Scientist: The target is a lipoprotein, or possibly one domain of it. Its site consists mostly of loops rich in glycine and proline, and the binder is a three-helix minibinder.

Target sequence: MQISIKENGGPAFFPGLAKPRTVQLEALPEQDQQELRQLIKDSNFFQLPQSTAPEPGNPGRVHYTLTVTEGEREHTVCVLAPVKPQALDGLVQCVRRHIPC

Starting binder: SRARNVLAAIRELRRMFYRERDKEIALYNIDYYMREIERNRKNFSERELRELFSALRDLKREVENA

Co-folded model of the target and the binder:
Amino acid sequence: MQISIKENGGPAFFPGLAKPRTVQLEALPEQDQQELRQLIKDSNFFQLPQSTAPEPGNPGRVHYTLTVTEGEREHTVCVLAPVKPQALDGLVQCVRRHIPC
Amino acid sequence: SRARNVLAAIRELRRMFYRERDKEIALYNIDYYMREIERNRKNFSERELRELFSALRDLKREVENA
Repeated sequence: MQISIKENGGPAFFPGLAKPRTVQLEALPEQDQQELRQLIKDSNFFQLPQSTAPEPGNPGRVHYTLTVTEGEREHTVCVLAPVKPQALDGLVQCVRRHIPC
Repeated sequence: SRARNVLAAIRELRRMFYRERDKEIALYNIDYYMREIERNRKNFSERELRELFSALRDLKREVENA
């Protein structure tokens, strides 16, 4: 299972400052793998609407683009920050902790 | 320029704040911008840094006092 995250601070001029970063779950300690799998489940990640861009009308807002790949299944969600659903915010923050900047 | 684009984004954050009146959203985005500019100081001149941080600090104070 692979998780990729991209952070963007509004207009596209920040893309070089928040490059996509990827973690392989199998490379993490087992506790961290369990935590990430639980957060994916609790957020209903694969049932969230697929999105690669923030909703219109939010210029300047920070957003995260999160992609989870498991076998042949790949799902991408773009969320405005701060992330409101607790499980989804936990997923975003947990992924951010494991990917060096 | 990159600095001009950041200034435009800051103006959009201010516009959004007065439309939505959500301090938490505004402060989160302002603080994120400050951290990212600091992490990437080498991409800006000293004049640009002063202008960007001044704009962000002013907006932060404005939001806090609204």

Colleague: The structures and outcomes here all come from computation, and none has been checked by experiment.

Scientist: Binder Arg19 hydrogen-bonds to the backbone of target Gly57. Binder Tyr33 bonds to the backbone of target Gly9 and Gly60, and rests against Gly9 and Val62. How do p.Arg19Leu and p.Tyr33Thr affect recognition?

Colleague: Predicted recognition suffers greatly, and no reliable pose emerges. Leucine's side chain cannot hydrogen-bond, and threonine is probably too short to bridge those loops.

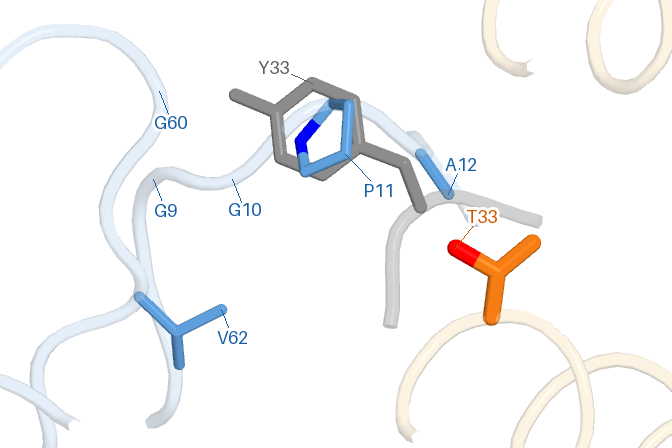
Binder p.Tyr33Thr near target Gly9, Gly60 and Val62, with the old side chain gray, the new one orange and target residues blue. In every panel, a dashed line is a polar contact in that particular model; some don't hold up in repeat predictions, and the text doesn't count them.

Scientist: Binder Val6 touches target Phe14, and binder Arg19 bonds to target Gly57. Is p.Val6Phe with p.Arg19Gln better, worse or the same?

Colleague: Far worse in the predictions, with no dependable placement. Phenylalanine may crowd target Phe14, and glutamine may fall short of the backbone.

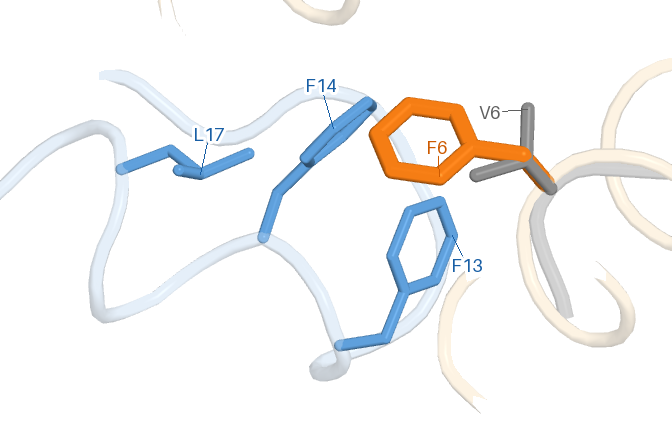
Binder p.Val6Phe, overlaid on the earlier pose, near target Phe13, Phe14 and Leu17.

Scientist: Binder Tyr28 hydrogen-bonds to target Tyr64 and covers Ala81 and Pro82, while binder Tyr33 bridges target Gly9 and Gly60. Say we make p.Tyr28Glu and p.Tyr33Phe: gain, loss or no real change?

Colleague: A large predicted loss, leaving the pose uncertain. One edit removes a packing ring and the other a bonding hydroxyl, so either could be responsible.

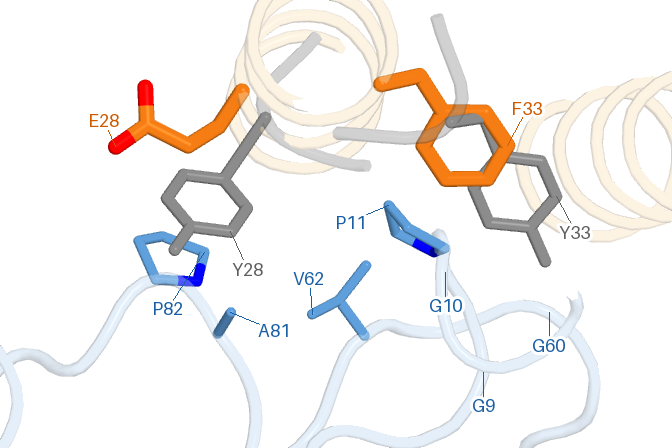
Binder p.Tyr33Phe and p.Tyr28Glu near target Gly9, Gly60, Ala81 and Pro82.

Scientist: Binder Glu12 lies against target Pro59, and binder Ile25 against target Arg61 and Pro82. Is weaker binding predicted with p.Glu12Asp and p.Ile25Val?

Colleague: No, better binding is expected, and this becomes the running best. Both keep their partners. Binder Met16 gains target Asn58, while binder Val6 and Tyr33 lose their packing against target Phe14 and Gly9, respectively. Each new side chain is one carbon smaller, which may let the helices settle against the loops.

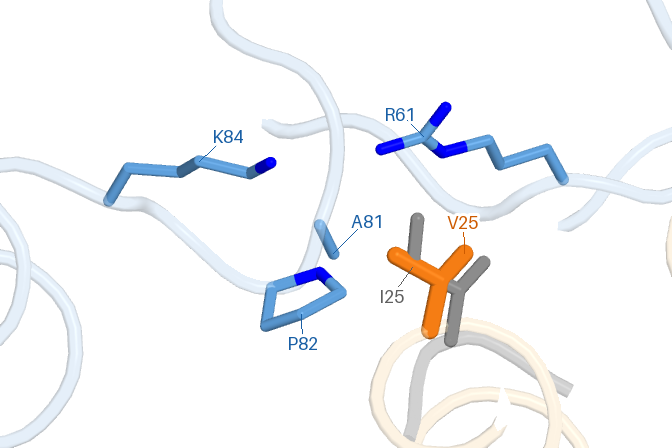
Binder p.Ile25Val near target Arg61 and Pro82.

Scientist: On the first helix, binder Leu13 meets target Gly60, and binder Met16 meets target Asn58 and Arg61. Do p.Leu13Ile and p.Met16Phe disrupt association?

Colleague: Yes, modelled association is badly disrupted. Those contacts persist and binder Glu24 gains target Pro82, but binder Asn29 loses its bond to target Ala81, and some packing at target Pro11 and Leu17 disappears. The altered shapes may shift how the binder sits.

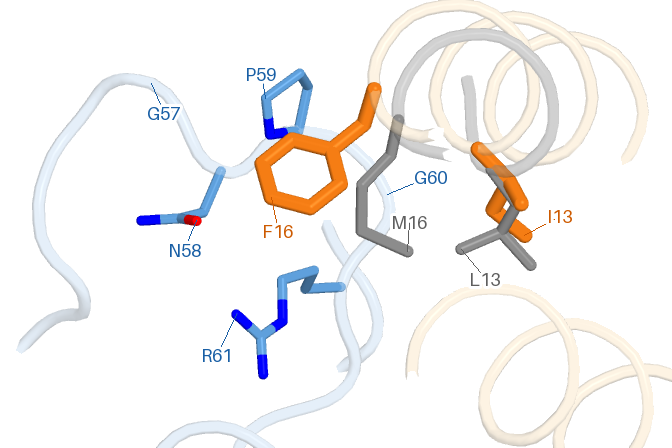
Binder p.Met16Phe and p.Leu13Ile near target Asn58, Gly60 and Arg61.

Scientist: Binder Arg2 touches target Pro15. Binder Asn29 nestles against target Arg61 and Val62, bonding to the backbone of Val62 and Ala81. What do p.Arg2His and p.Asn29Tyr do to recognition?

Colleague: It suffers greatly in the prediction. Binder His2 has no lasting contact. Binder Tyr29 keeps the backbone bonds, but despite new contacts elsewhere, the first helix loses packing along target Asn58 to Gly60. The larger ring may wedge it away.

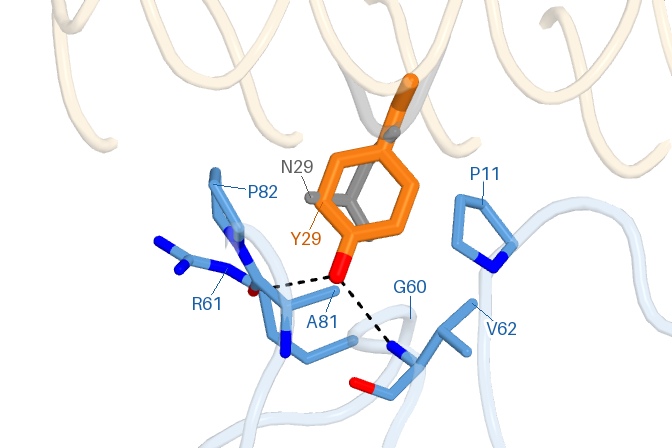
Binder p.Asn29Tyr near target Arg61, Val62 and Ala81.

Scientist: Binder Asp12 contacts target Pro59, and binder Glu36 contacts target Phe14 and Leu17. How does p.Asp12Thr with p.Glu36Met compare with the running best?

Colleague: It is predicted to be worse. Both keep their partners and binder Met16 adds target Pro59, so the contacts don't explain the decline.

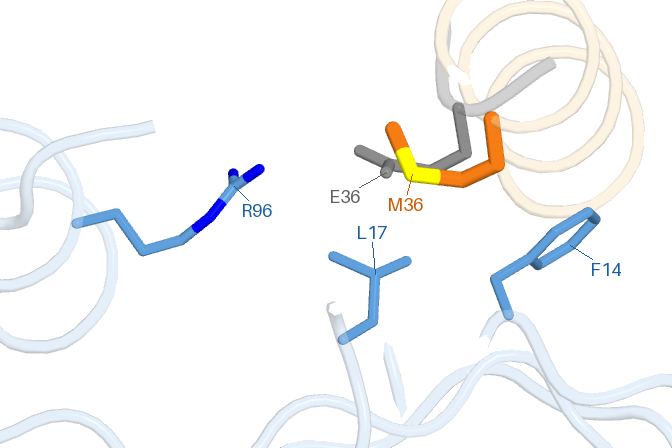
Binder p.Glu36Met near target Phe14, Leu17 and Arg96.

Scientist: Binder Tyr28 bonds to target Tyr64, and binder Asn29 to target Val62 and Ala81. Suppose we introduce p.Tyr28Glu and p.Asn29Ser: gain, loss or neither?

Colleague: A large computed loss, without a trustworthy pose. Glutamate probably suits the nonpolar target Ala81 and Pro82 poorly, and serine may not span both backbone partners.

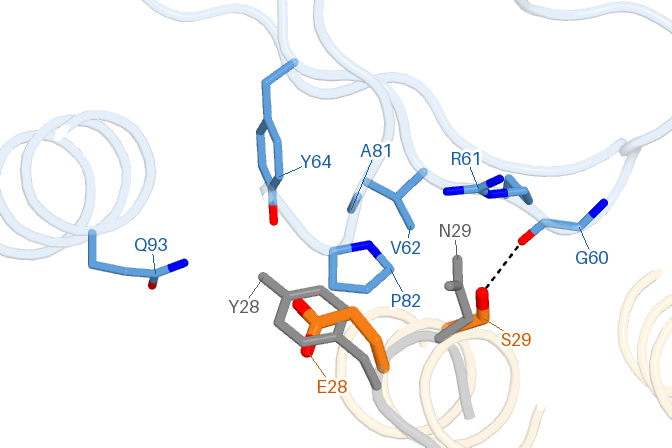
Binder p.Asn29Ser and p.Tyr28Glu near target Val62, Tyr64, Ala81 and Pro82.

Scientist: Binder Ile37 leans on target Phe14, while binder Ala55, on the third helix, has no persistent target contact. Is p.Ile37Thr with p.Ala55Ser expected to bind less well?

Colleague: No, better binding is predicted, and both edits carry forward. Binder Thr37 only grazes target Phe14, and binder Ser55 stays off the interface. Binder Val6 regains target Phe14 and binder Tyr32 gains target Tyr64, though binder Met16 loses target Asn58. The smaller threonine may allow a better seating.

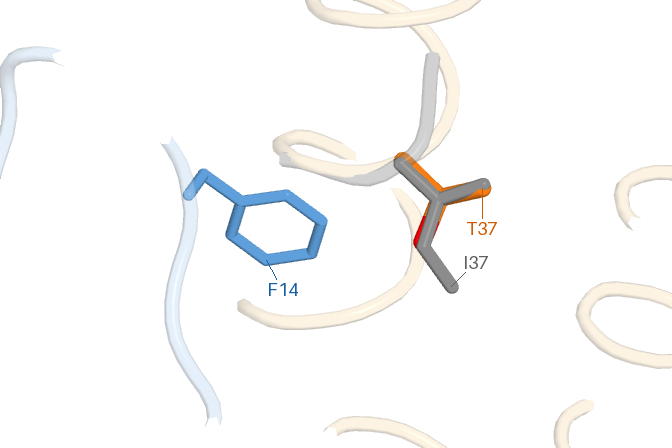
Binder p.Ile37Thr beside target Phe14.

Scientist: Binder Asp12 sits against target Pro59, and binder Val25 against target Arg61 and Pro82. Does restoring the original residues, through p.Asp12Glu and p.Val25Ile, disrupt association?

Colleague: Yes, severely in the prediction. Binder Ile25 keeps its partners, but Glu12 merely brushes target Pro11, Pro59 and Gly60. Some contacts appear elsewhere, while binder Asn29 loses target Arg61 and binder Phe44 loses target Phe14. The smaller pair again seems to fit better, though neither edit is isolated.

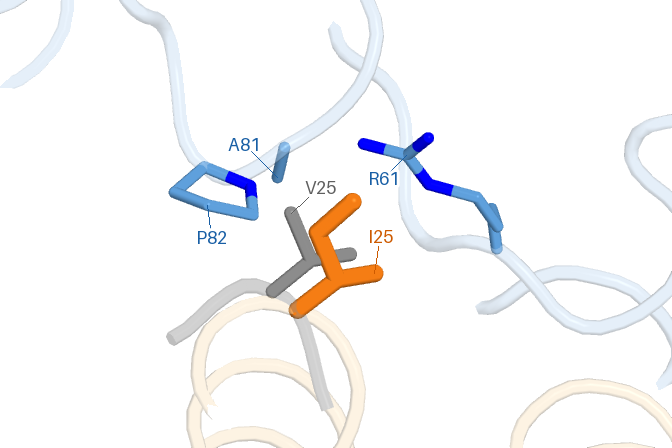
Binder p.Val25Ile near target Arg61, Ala81 and Pro82.

Scientist: Binder Asn29 holds the backbone of target Val62 and Ala81. Binder Tyr32 hydrogen-bonds to target Glu7 and lies against Val62 and Tyr64. How does recognition respond to p.Asn29Arg and p.Tyr32Ala?

Colleague: It is expected to suffer greatly, and the binding pose is unresolved. Arginine may be too long for that space, while alanine gives up both ring and hydroxyl.

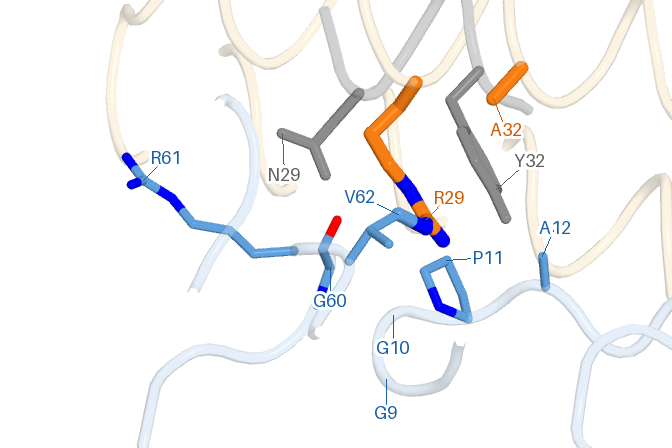
Binder p.Asn29Arg and p.Tyr32Ala near target Gly60, Arg61 and Val62.

Scientist: Binder Tyr32 has those same partners, and binder Glu36 adjoins target Phe14 and Leu17. Is p.Tyr32Arg with p.Glu36Asp better, worse or the same?

Colleague: Far worse by prediction, with no convincing pose. Arginine could in principle pair with target Glu7 but may not replace the ring's packing, and aspartate offers less reach.

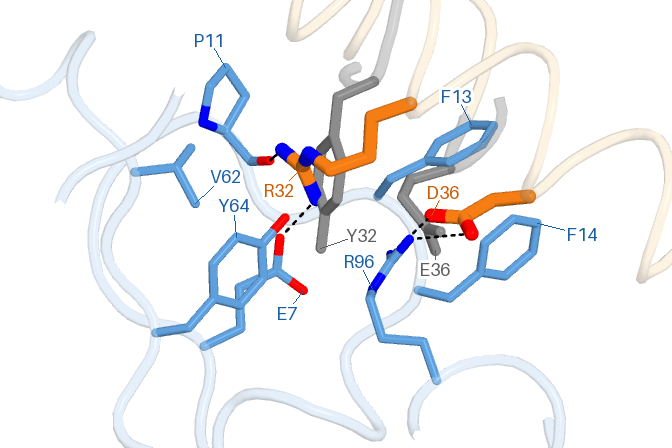
Binder p.Tyr32Arg and p.Glu36Asp near target Glu7, Phe14 and Val62.

Scientist: Binder Glu36 meets target Phe14 and Leu17, and binder Thr37 just skims that phenylalanine. Say we make p.Glu36Ile and p.Thr37Met: gain, loss or no real change?

Colleague: A large predicted loss. Their contacts stay the same and binder Met16 regains target Asn58, leaving no clear explanation. Perhaps glutamate's charge helps near target Arg96, although no salt bridge is modelled there.

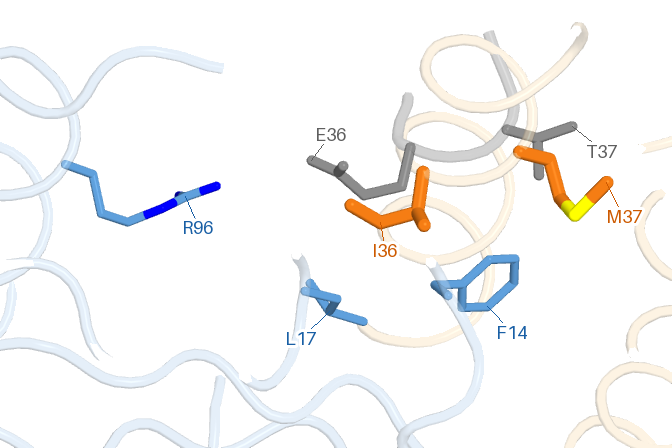
Binder p.Glu36Ile and p.Thr37Met near target Phe14, Leu17 and Arg96.

Scientist: Binder Ala9 lightly contacts target Ala12 and Gly60. Binder Tyr28 now bonds to target Tyr64 and Gln93 while covering Ala81 and Pro82. Is weaker binding expected from p.Ala9Ile and p.Tyr28His?

Colleague: Yes, weaker binding is predicted. Binder Ile9 reaches target Phe13, binder His28 keeps the packing but neither hydrogen bond, and binder Tyr32 loses target Tyr64. Histidine's shorter reach plausibly contributes.

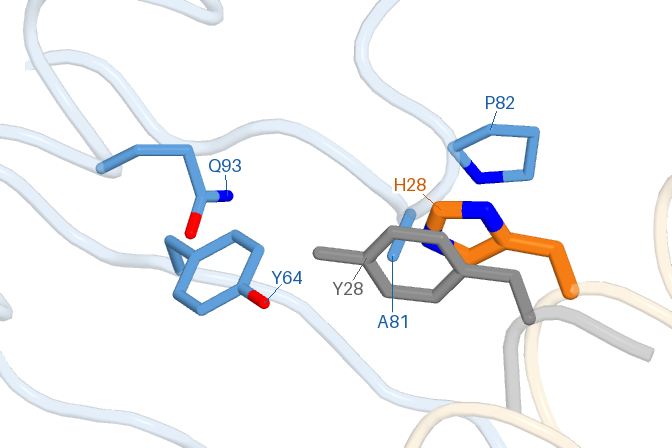
Binder p.Tyr28His near target Tyr64, Ala81, Pro82 and Gln93.

Scientist: Binder Arg2 rests on target Pro15, and binder Met16 on target Arg61. Do p.Arg2Met and p.Met16Tyr disrupt association?

Colleague: No, predicted association is promoted, making this the running best. Binder Met2 keeps target Pro15, while binder Tyr16 spreads across target Asn58, Pro59 and Arg61 and hydrogen-bonds to that arginine. Packing grows at target Pro11 and Phe14, though some contacts with Val62, Tyr64 and Gln93 go. A bonding hydroxyl may distinguish tyrosine from the earlier phenylalanine, but each came with another edit.

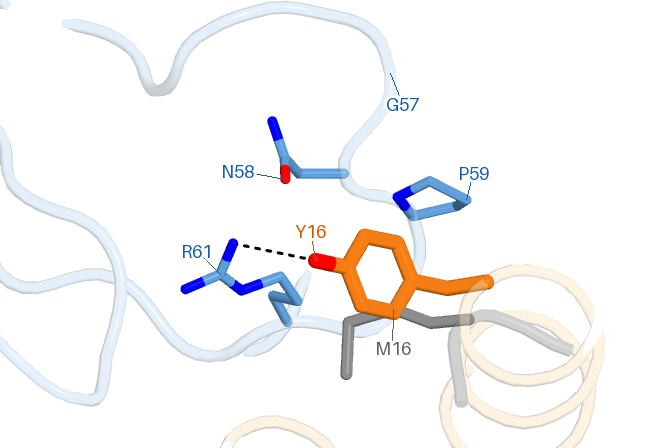
Binder p.Met16Tyr near target Asn58, Pro59 and Arg61.

Scientist: Binder Asp12 still touches target Pro59, and binder Glu36 target Phe14 and Leu17. What effect do p.Asp12Pro and p.Glu36Asp have on recognition?

Colleague: Computed recognition suffers greatly, and the binder cannot be reliably placed. Proline probably distorts the first helix, and aspartate may lose packing on the second.

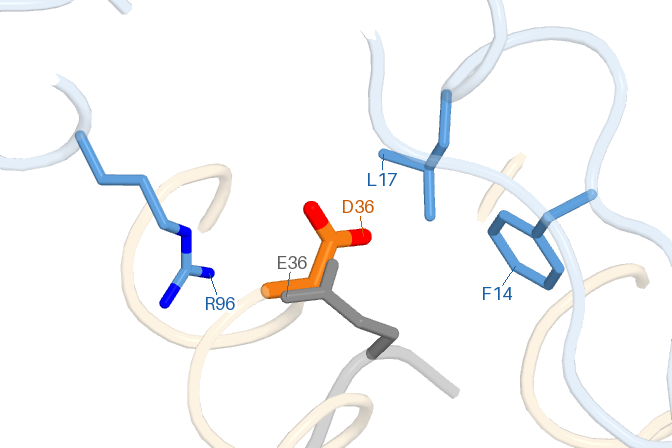
Binder p.Glu36Asp near target Phe14, Leu17 and Arg96.

Scientist: Binder Asp12 meets target Pro59, while binder Arg39 scarcely reaches target Cys101. Is p.Asp12Ser with p.Arg39Leu better, worse or the same?

Colleague: Far worse, according to the prediction. Binder Ser12 keeps target Pro59, binder Leu39 has no stable contact, and binder Asn5 and Ala8 both lose target Pro11. The start of the first helix may have shifted.

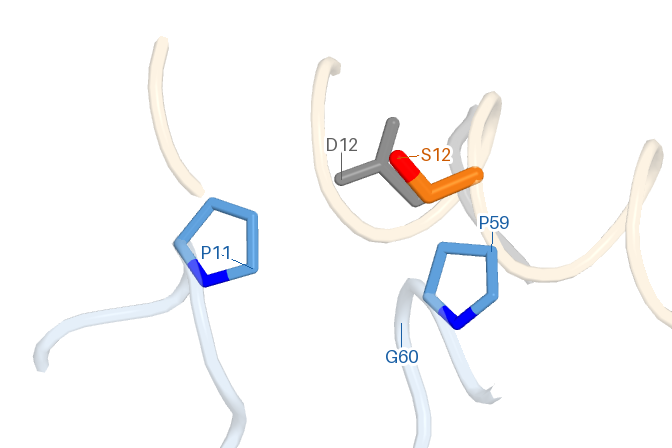
Binder p.Asp12Ser near target Pro11, Pro59 and Gly60.

Scientist: Which design is best overall?

Colleague: The one carrying p.Arg2Met, p.Glu12Asp, p.Met16Tyr, p.Ile25Val, p.Ile37Thr and p.Ala55Ser. It is predicted to be far better than the start, with a confidently modelled interface.

Final binder: SMARNVLAAIRDLRRYFYRERDKEVALYNIDYYMRETERNRKNFSERELRELFSSLRDLKREVENA

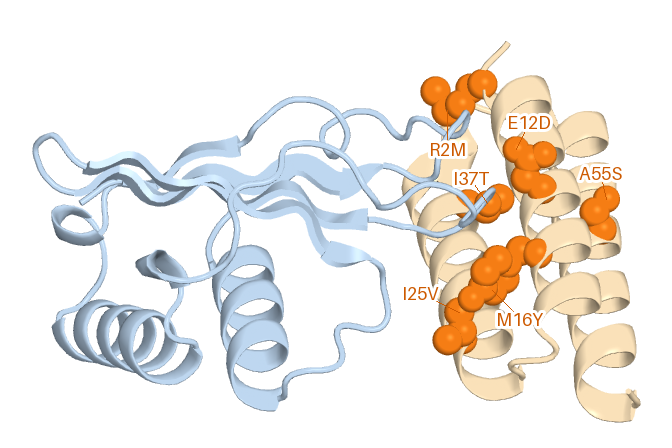
The final complex, with the target pale blue, the binder pale orange and side chains that differ from the start as orange spheres.

Scientist: What does this target want from a binder?

Colleague: The predictions favor side chains that lie against its loops and hydrogen-bond to their exposed backbone. On the binder's second helix, Asn29 and Tyr33 supply those bonds, Tyr28 covers target Ala81 and Pro82, and binder Tyr32 and Glu24 pair with target Glu7 and Lys84. On the first helix, binder Leu13, Tyr16 and Arg19 follow the target loop from Gly57 to Arg61.

They also favor compact residues at binder Asp12, Val25 and Thr37, and keeping binder Glu36 beside target Phe14 and Leu17. They disfavor replacing the second helix's interface tyrosines, resizing Asn29, shortening Glu36 or making it nonpolar, and putting proline within the first helix. Since the edits all come in pairs, each single-position preference remains an inference.